The target is the ribosome maturation factor RimM PRC barrel domain-containing protein from unclassified Lachnospiraceae.

Target sequence: MIGMHVFTEDGTEFGTLRDVLETGANDVYIIDTTDGKEVLVPAIKQCILNVDIEEQKMTIHLLEGLV

Starting antibody Fv, with the heavy chain (HC) and light chain (LC) each numbered sequentially: VH: EVQLVESGGGLVRPGRSLRLSCTVSGFDFSSYDISWVRQAPGKGLEWISFIRRKRNGGTKEYAASVKGRFTISRDDSKNIAYLQMNSLKTEDTAVYYCTRQLSAIYYGRNIYFIDVWGQGTTVTVSS VL: DIQMTQSPSSLSASVGDRVTITCRTSQDISRSLAWYQQKPGKAPKLLIFDADILLTGVPSRFSGSGSGTVFTLTISSLQPEDFAAYYCQQEAELPLTFGQGTRLEIK

A model of the two together, with the target as the first chain:
Amino acid sequence: MIGMHVFTEDGTEFGTLRDVLETGANDVYIIDTTDGKEVLVPAIKQCILNVDIEEQKMTIHLLEGLV
Amino acid sequence: EVQLVESGGGLVRPGRSLRLSCTVSGFDFSSYDISWVRQAPGKGLEWISFIRRKRNGGTKEYAASVKGRFTISRDDSKNIAYLQMNSLKTEDTAVYYCTRQLSAIYYGRNIYFIDVWGQGTTVTVSS
Amino acid sequence: DIQMTQSPSSLSASVGDRVTITCRTSQDISRSLAWYQQKPGKAPKLLIFDADILLTGVPSRFSGSGSGTVFTLTISSLQPEDFAAYYCQQEAELPLTFGQGTRLEIK
């Protein structure tokens, strides 16, 4: 799962999954964005729309204020 | 398996220099910021220095207590961070921790915290 | 710089007690606060970030709360392994700053 390419739902490349902070509830994904930022995204259904293991791709919805 | 291992601590006299090393393993070092945090005997924690990953410019920050005397650096090819400590004073006596610092955006806010700590190396500055 | 003040500086408690440690900040930091545990002779360990998110492996008896300028760490039923020092740290800006620590001792 680490190293997956992360896309927004419109197909735009957002970044790469760098790491996962494991928590007692929903995990938090650490994403290295294409412009060099680090963005934390909660691993909830509202944010993580699809994970394609074969293609190593993740599709996310950026909740308002998440970036 | 994520580890940061400090070395180079010891007993030195005031005015002398010492270089600490931090060898990292178990993660992609070049993707992370590194900081140093120290703890004087019986005292609390003091963040003293920080180096950004090279992708973000490799910029360095220092606490006022050490600025001008300490220099942080990193060698990504060797997975080592360094803290060069010059003009040491007795008040620099502490355990020095190498740390992996997250410098991220969460819900639109900058959020800086330390998710992994080394075991520490002891520096004693005494005449 | 953001000043951090913990209270109490130390406390004695018995196994099974509910313990609350307070961290106050000199300015509004929203939810940007971390808590660390440090056992004697050991490095600190991250317990909580963003005020209330527990890392995996941290017992569920630990909880964090607060926003703005007042934050708490609560241990709902104290266990022998919880006797340690606890530090808050503001996550909002550099330089990182820590509370002075709270030493939790067995009564």

All structures and binding changes here are computed predictions, and none has been confirmed by measurement.

Q: What's the verdict on HC Y107V with LC I53Y?

A: Unfavourable, with weaker predicted binding. HC Y107, in the third heavy-chain binding loop (CDR-H3), rests against target P42 and L66, while the smaller valine keeps only L66. The tyrosine at LC 53, in CDR-L2, retains target T23 and adds V28. The shorter reach at HC 107 may cost more than that addition returns, though the two effects can't be separated. The starting antibody remains the working design.

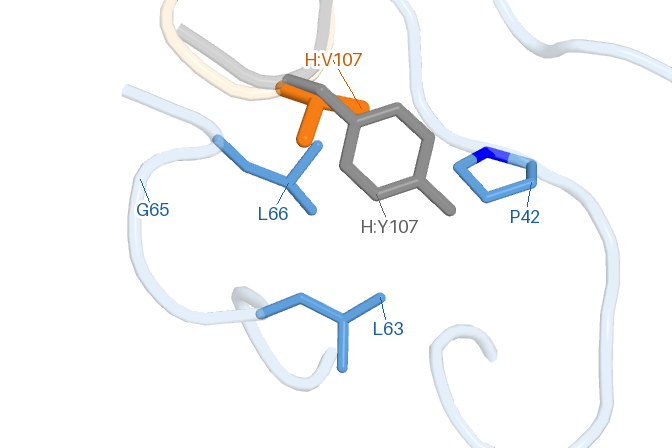
HC Y107V near target P42, L63, G65 and L66, with the old side chain in gray, the new one in orange and the target's residues in blue. Each close-up shows one of several predicted models, with close polar atoms joined by dashes; the text counts only contacts that most of the models share.

Q: How does HC N56D with LC I53W affect recognition of the target?

A: Predicted recognition suffers badly. HC N56, in CDR-H2, hydrogen-bonds to the backbone of target G36. Aspartate loses that bond and puts a negative charge near target E38, a likely source of repulsion. Neighbouring HC R55 also loses its bond to the target T33 backbone. Meanwhile, the tryptophan at LC 53 leaves target T23 for V28 and P42. Neither mutation is kept.

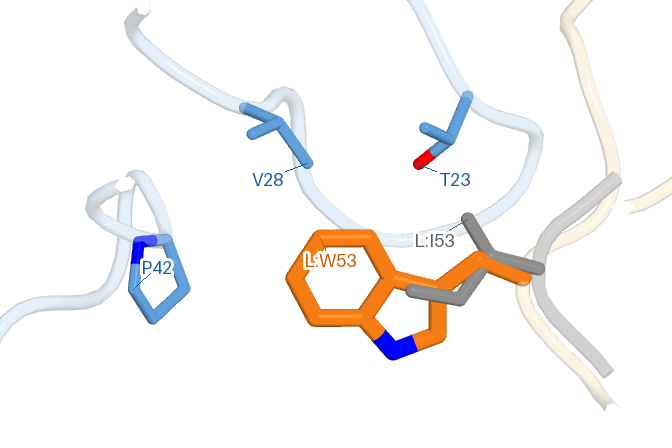
LC I53W with target T23, V28 and P42.

Q: Quick check on HC Y32F/Y107R: gain, loss or wash?

A: A large predicted loss. HC Y32, in CDR-H1, lies against target R18 and hydrogen-bonds to D19. Phenylalanine touches both but lacks the hydroxyl for that bond. Arginine at HC 107 gives up the packing against target P42 and L66 and only grazes G65 and L66. A flexible, charged side chain is probably a poor substitute for a ring on this greasy patch. The working design stands.

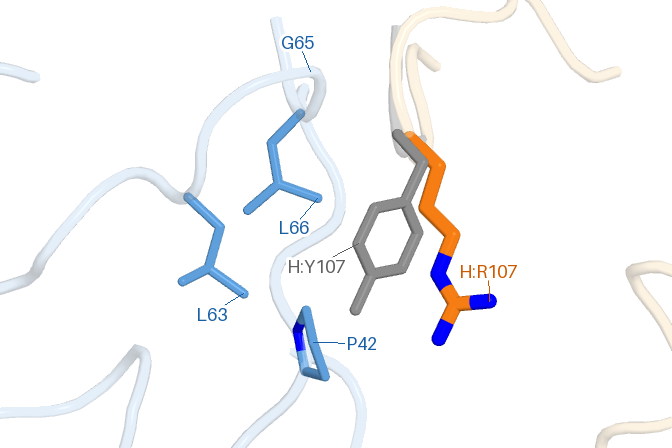
HC Y107R beside target P42, L63, G65 and L66.

Q: Does the HC Y32F/Y106H candidate bind more tightly than the working design?

A: No, binding is predicted to be much weaker. The hydrogen bond from HC 32 to target D19 disappears again, and HC N56 loses its bond to target G36. Histidine at HC 106, in CDR-H3, still contacts target L40, but it is smaller and more polar than tyrosine and may cover a leucine less well. Two poor candidates now share HC Y32F, which casts suspicion on it without isolating it. Both mutations are dropped.

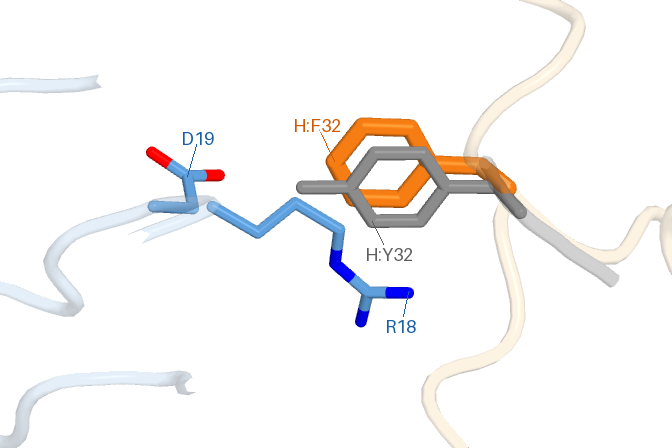
HC Y32F with target R18 and D19.

Q: Will the target be bound less tightly after HC Y107N with LC F49I?

A: Yes, less tightly, according to the prediction. The small, polar asparagine at HC 107 merely brushes target G65 and L66. LC F49, a framework residue, spans target L21 and V28, whereas isoleucine reaches only L21. LC L55 picks up target L21 as HC L102 lets go of it. Replacing two aromatic rings seems to thin the hydrophobic contact at both sites, and the working design is unchanged.

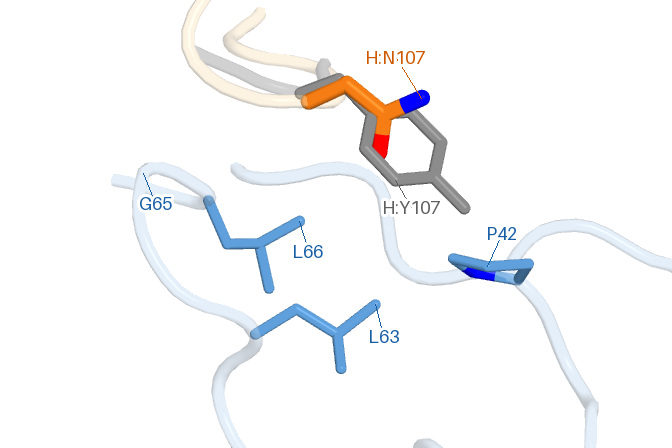
HC Y107N near target P42, L63, G65 and L66.

Q: What should HC Y106F with LC T56L do to complex formation?

A: Complex formation is predicted to be favoured. Phenylalanine at HC 106 keeps the contact with target L40 while shedding a hydroxyl, which plausibly suits a nonpolar neighbour. In CDR-L2, leucine at LC 56 gives up threonine's side-chain hydrogen bonds to the backbone of target E22 and T23. It still packs against both and keeps its own backbone bond to E22. No new contact explains the gain, though a more hydrophobic interface might. Both mutations enter the working design.

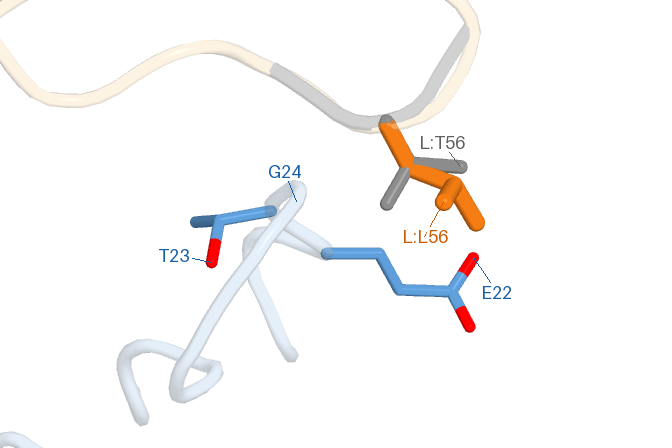
LC T56L with target E22, T23 and G24.

Q: What's the verdict on HC A104N/Y107M?

A: Strongly unfavourable, with much weaker predicted binding. HC A104, in CDR-H3, nestles against target E38 and L40, and the larger, polar asparagine holds only L40. Methionine at HC 107 makes just glancing contact with target G65 and L66, hinting that hydrophobicity alone cannot replace the ring. LC F49 also loses target V28. The pair is discarded.

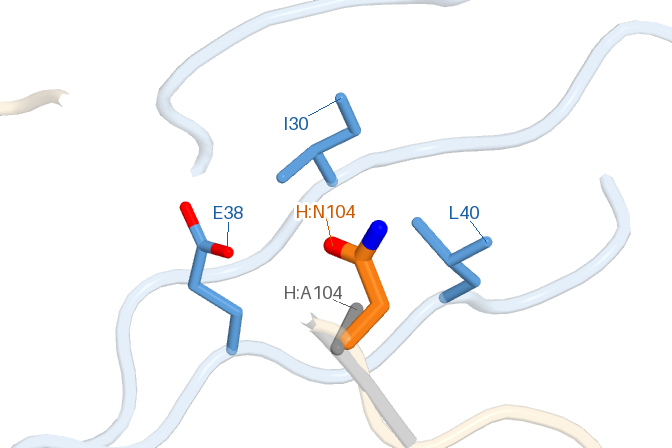
HC A104N among target I30, E38 and L40.

Q: How well does the binder recognise the target with HC Y32R/S103P?

A: Recognition is predicted to suffer greatly. Arginine at HC 32 forms a salt bridge with target D19, but it also brings a positive charge up against target R18. Proline at HC 103 hardly meets target E38, just like the serine before it, yet it could distort CDR-H3. In keeping with that, adjacent HC L102 loses target L21. Even with a further salt bridge, from HC R53 to target E38, this candidate is passed over.

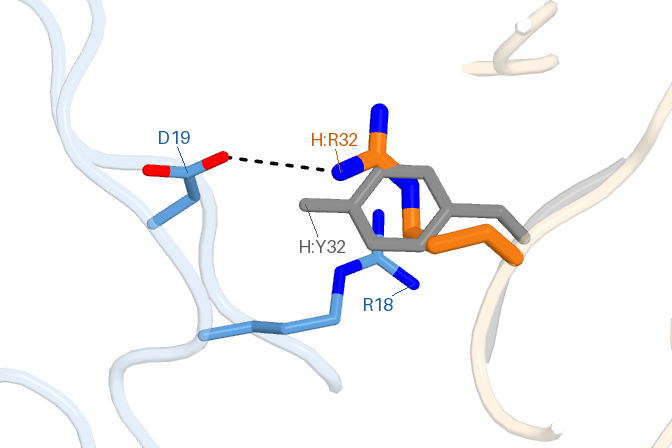
HC Y32R with target R18 and D19.

Q: Is HC Y32T/A104L a gain, a loss or a wash?

A: A large loss in predicted binding. Threonine at HC 32 loses the bond to target D19 and scarcely reaches R18. Leucine at HC 104 adds target I30 to alanine's E38 and L40, but its neighbours appear to pay: HC L102 loses target I30, HC F113 loses L21 and LC F49 loses V28. Although other contacts form, this looks like crowding at a site that fits alanine. Neither mutation is carried forward.

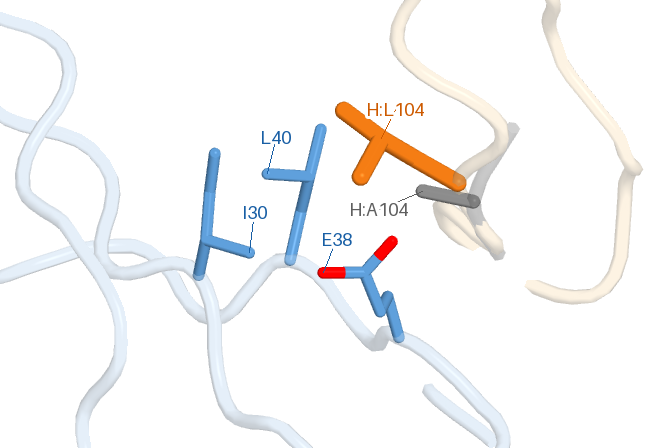
HC A104L among target I30, E38 and L40.

Q: Does HC R100D/F106K bind the target more tightly than the working design?

A: No, predicted binding is far weaker. The model finds no reliable arrangement for this complex, so its contacts can't be read. In the working design, HC R100 in CDR-H3 forms a salt bridge with target D19, and HC F106 covers target L40. Facing an acid with another acid, and a leucine with a charged lysine, could each be damaging. The working design stays.

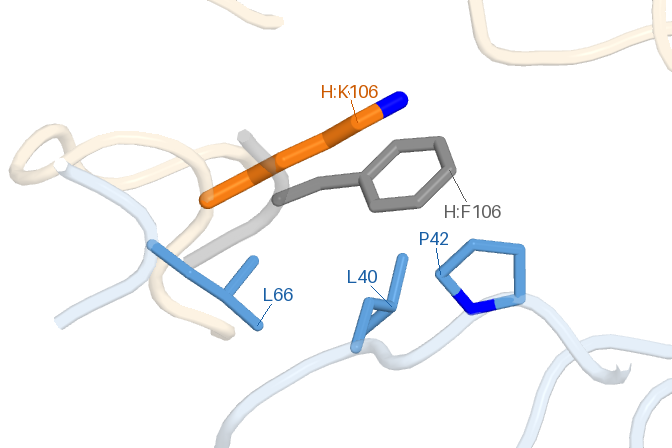
HC F106K with target L40, P42 and L66.

Q: Will the target be held less tightly after HC Y107W with LC L54A?

A: No, it is predicted to be held more tightly. Tryptophan at HC 107 trades target P42 for L63, keeps L66 and adds a backbone-to-backbone hydrogen bond with L66. Its broad ring seems to settle onto this leucine-rich loop as valine, arginine, asparagine and methionine do not. LC 54 bonds to target G24 through its backbone, so alanine preserves that link. HC R53 also gains a salt bridge with target E38. The contacts point towards the tryptophan, but it isn't tested alone, and both mutations join the working design.

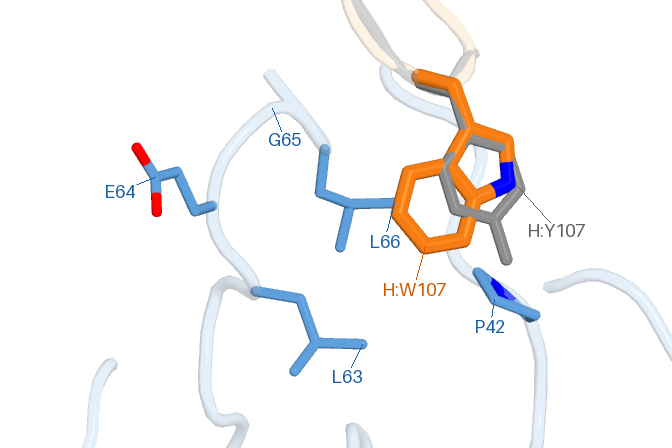
HC Y107W with target P42, L63, E64, G65 and L66.

Q: What is the outlook for complex formation with HC R53L/G108D?

A: Complex formation is predicted to be disfavoured. HC R53, in CDR-H2, sits near the like-charged target R18, but it forms salt bridges with target D32 and E38 and hydrogen-bonds to the G36 backbone. Leucine can do none of this. HC R52 and R55 take over the salt bridges, with HC R55 losing its bonds to target T33 and T34. Aspartate at HC 108, in CDR-H3, keeps the backbone bonds to target G65 and L66 and adds contact with V67. The disrupted arginine network seems the likelier cost, and neither mutation is kept.

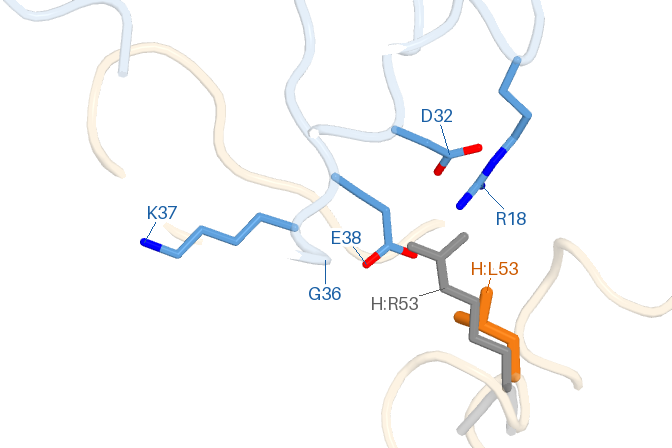
HC R53L near target R18, D32, G36, K37 and E38.

Q: What's the verdict on HC D33H/Q101T?

A: Favourable: predicted binding improves. HC D33, in CDR-H1, holds a negative charge close to target E38. Histidine removes that mismatch, hydrogen-bonds to E38 and packs against it, although HC R53 gives up its own salt bridge there. HC 101, in CDR-H3, has no lasting target contact as either glutamine or threonine. The histidine is the natural explanation, but an indirect effect on the loop can't be excluded. Both mutations are carried forward.

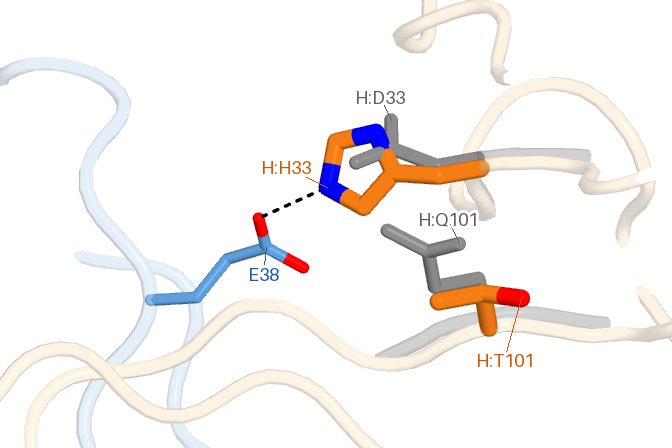
HC D33H/Q101T with target E38.

Q: What does HC R53S/I111F do to recognition of the target?

A: Predicted recognition falls sharply. Serine at HC 53 loses the arginine's hold on target D32, G36 and E38. HC R55 again takes up target D32, at the expense of T34 and G36. In CDR-H3, HC I111 only skims target L40, and phenylalanine there finds no stable contact, while HC F113 loses L40 as well. As with leucine at HC 53, a neighbouring arginine apparently can't make good the loss. The working design is retained.

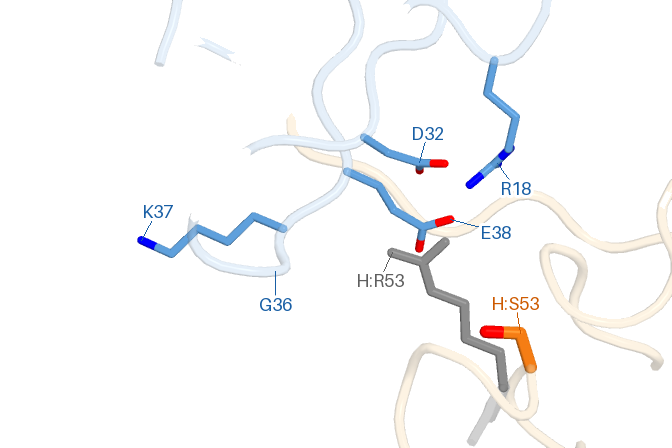
HC R53S near target R18, D32, G36, K37 and E38.

Q: Gain, loss or wash for HC G108P with LC L55I?

A: A predicted loss. HC G108 makes backbone hydrogen bonds with target G65 and L66. Proline, which has no backbone NH and restricts the loop's shape, loses both, and HC W107 loses its own bond to target L66. LC 55, in CDR-L2, only brushes target E22, T23 and G24 with either side chain. The broken backbone pairing is the more plausible cause, and the pair is dropped.

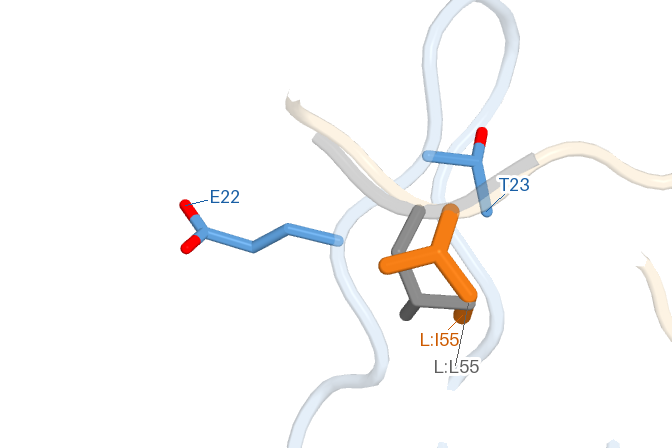
LC L55I with target E22 and T23.

The best design overall carries HC D33H/Q101T/Y106F/Y107W and LC L54A/T56L. It is predicted to bind far better than the starting antibody, and its interface is modelled with confidence.

Final sequence: VH: EVQLVESGGGLVRPGRSLRLSCTVSGFDFSSYHISWVRQAPGKGLEWISFIRRKRNGGTKEYAASVKGRFTISRDDSKNIAYLQMNSLKTEDTAVYYCTRTLSAIFWGRNIYFIDVWGQGTTVTVSS VL: DIQMTQSPSSLSASVGDRVTITCRTSQDISRSLAWYQQKPGKAPKLLIFDADIALLGVPSRFSGSGSGTVFTLTISSLQPEDFAAYYCQQEAELPLTFGQGTRLEIK

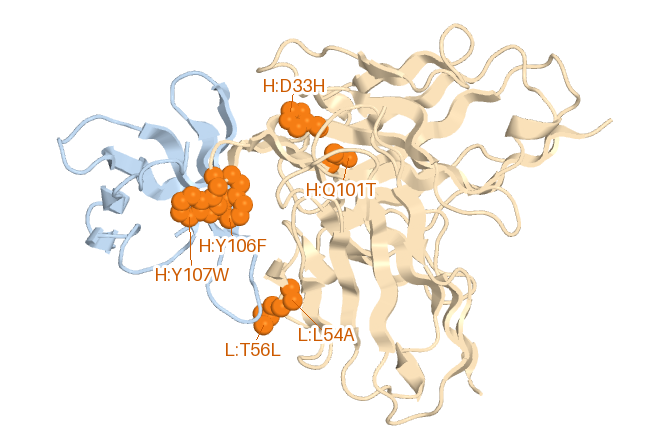
The whole final complex, with the target in pale blue, the binder in pale orange and the side chains that differ from the start as orange spheres.

So what does this target want? Since every candidate pairs two mutations, preferences at single positions are inferences. On the hydrophobic side, the predictions favour a large aromatic at HC 107 for target L63 and L66, a nonpolar ring at HC 106 for L40 and L66, and a small residue at HC 104. HC L102, HC F113 and LC F49 together cover target L21, V28, I30 and L40.

On the polar side, they favour tyrosine at HC 32 for target R18 and D19, arginine at HC 100 for D19, arginine at HC 53 for D32, histidine at HC 33 for E38 and asparagine at HC 56 for the G36 backbone. Backbone hydrogen bonds complete the interface: HC I105 with target E38 and L40, HC W107 and G108 with the G65–L66 stretch, and LC A54 and L56 with G24 and E22.

The predictions argue against acids facing target D19 or E38, charged or polar replacements at HC 106 and 107, extra bulk at HC 104 or LC 53, and proline at HC 103 or 108.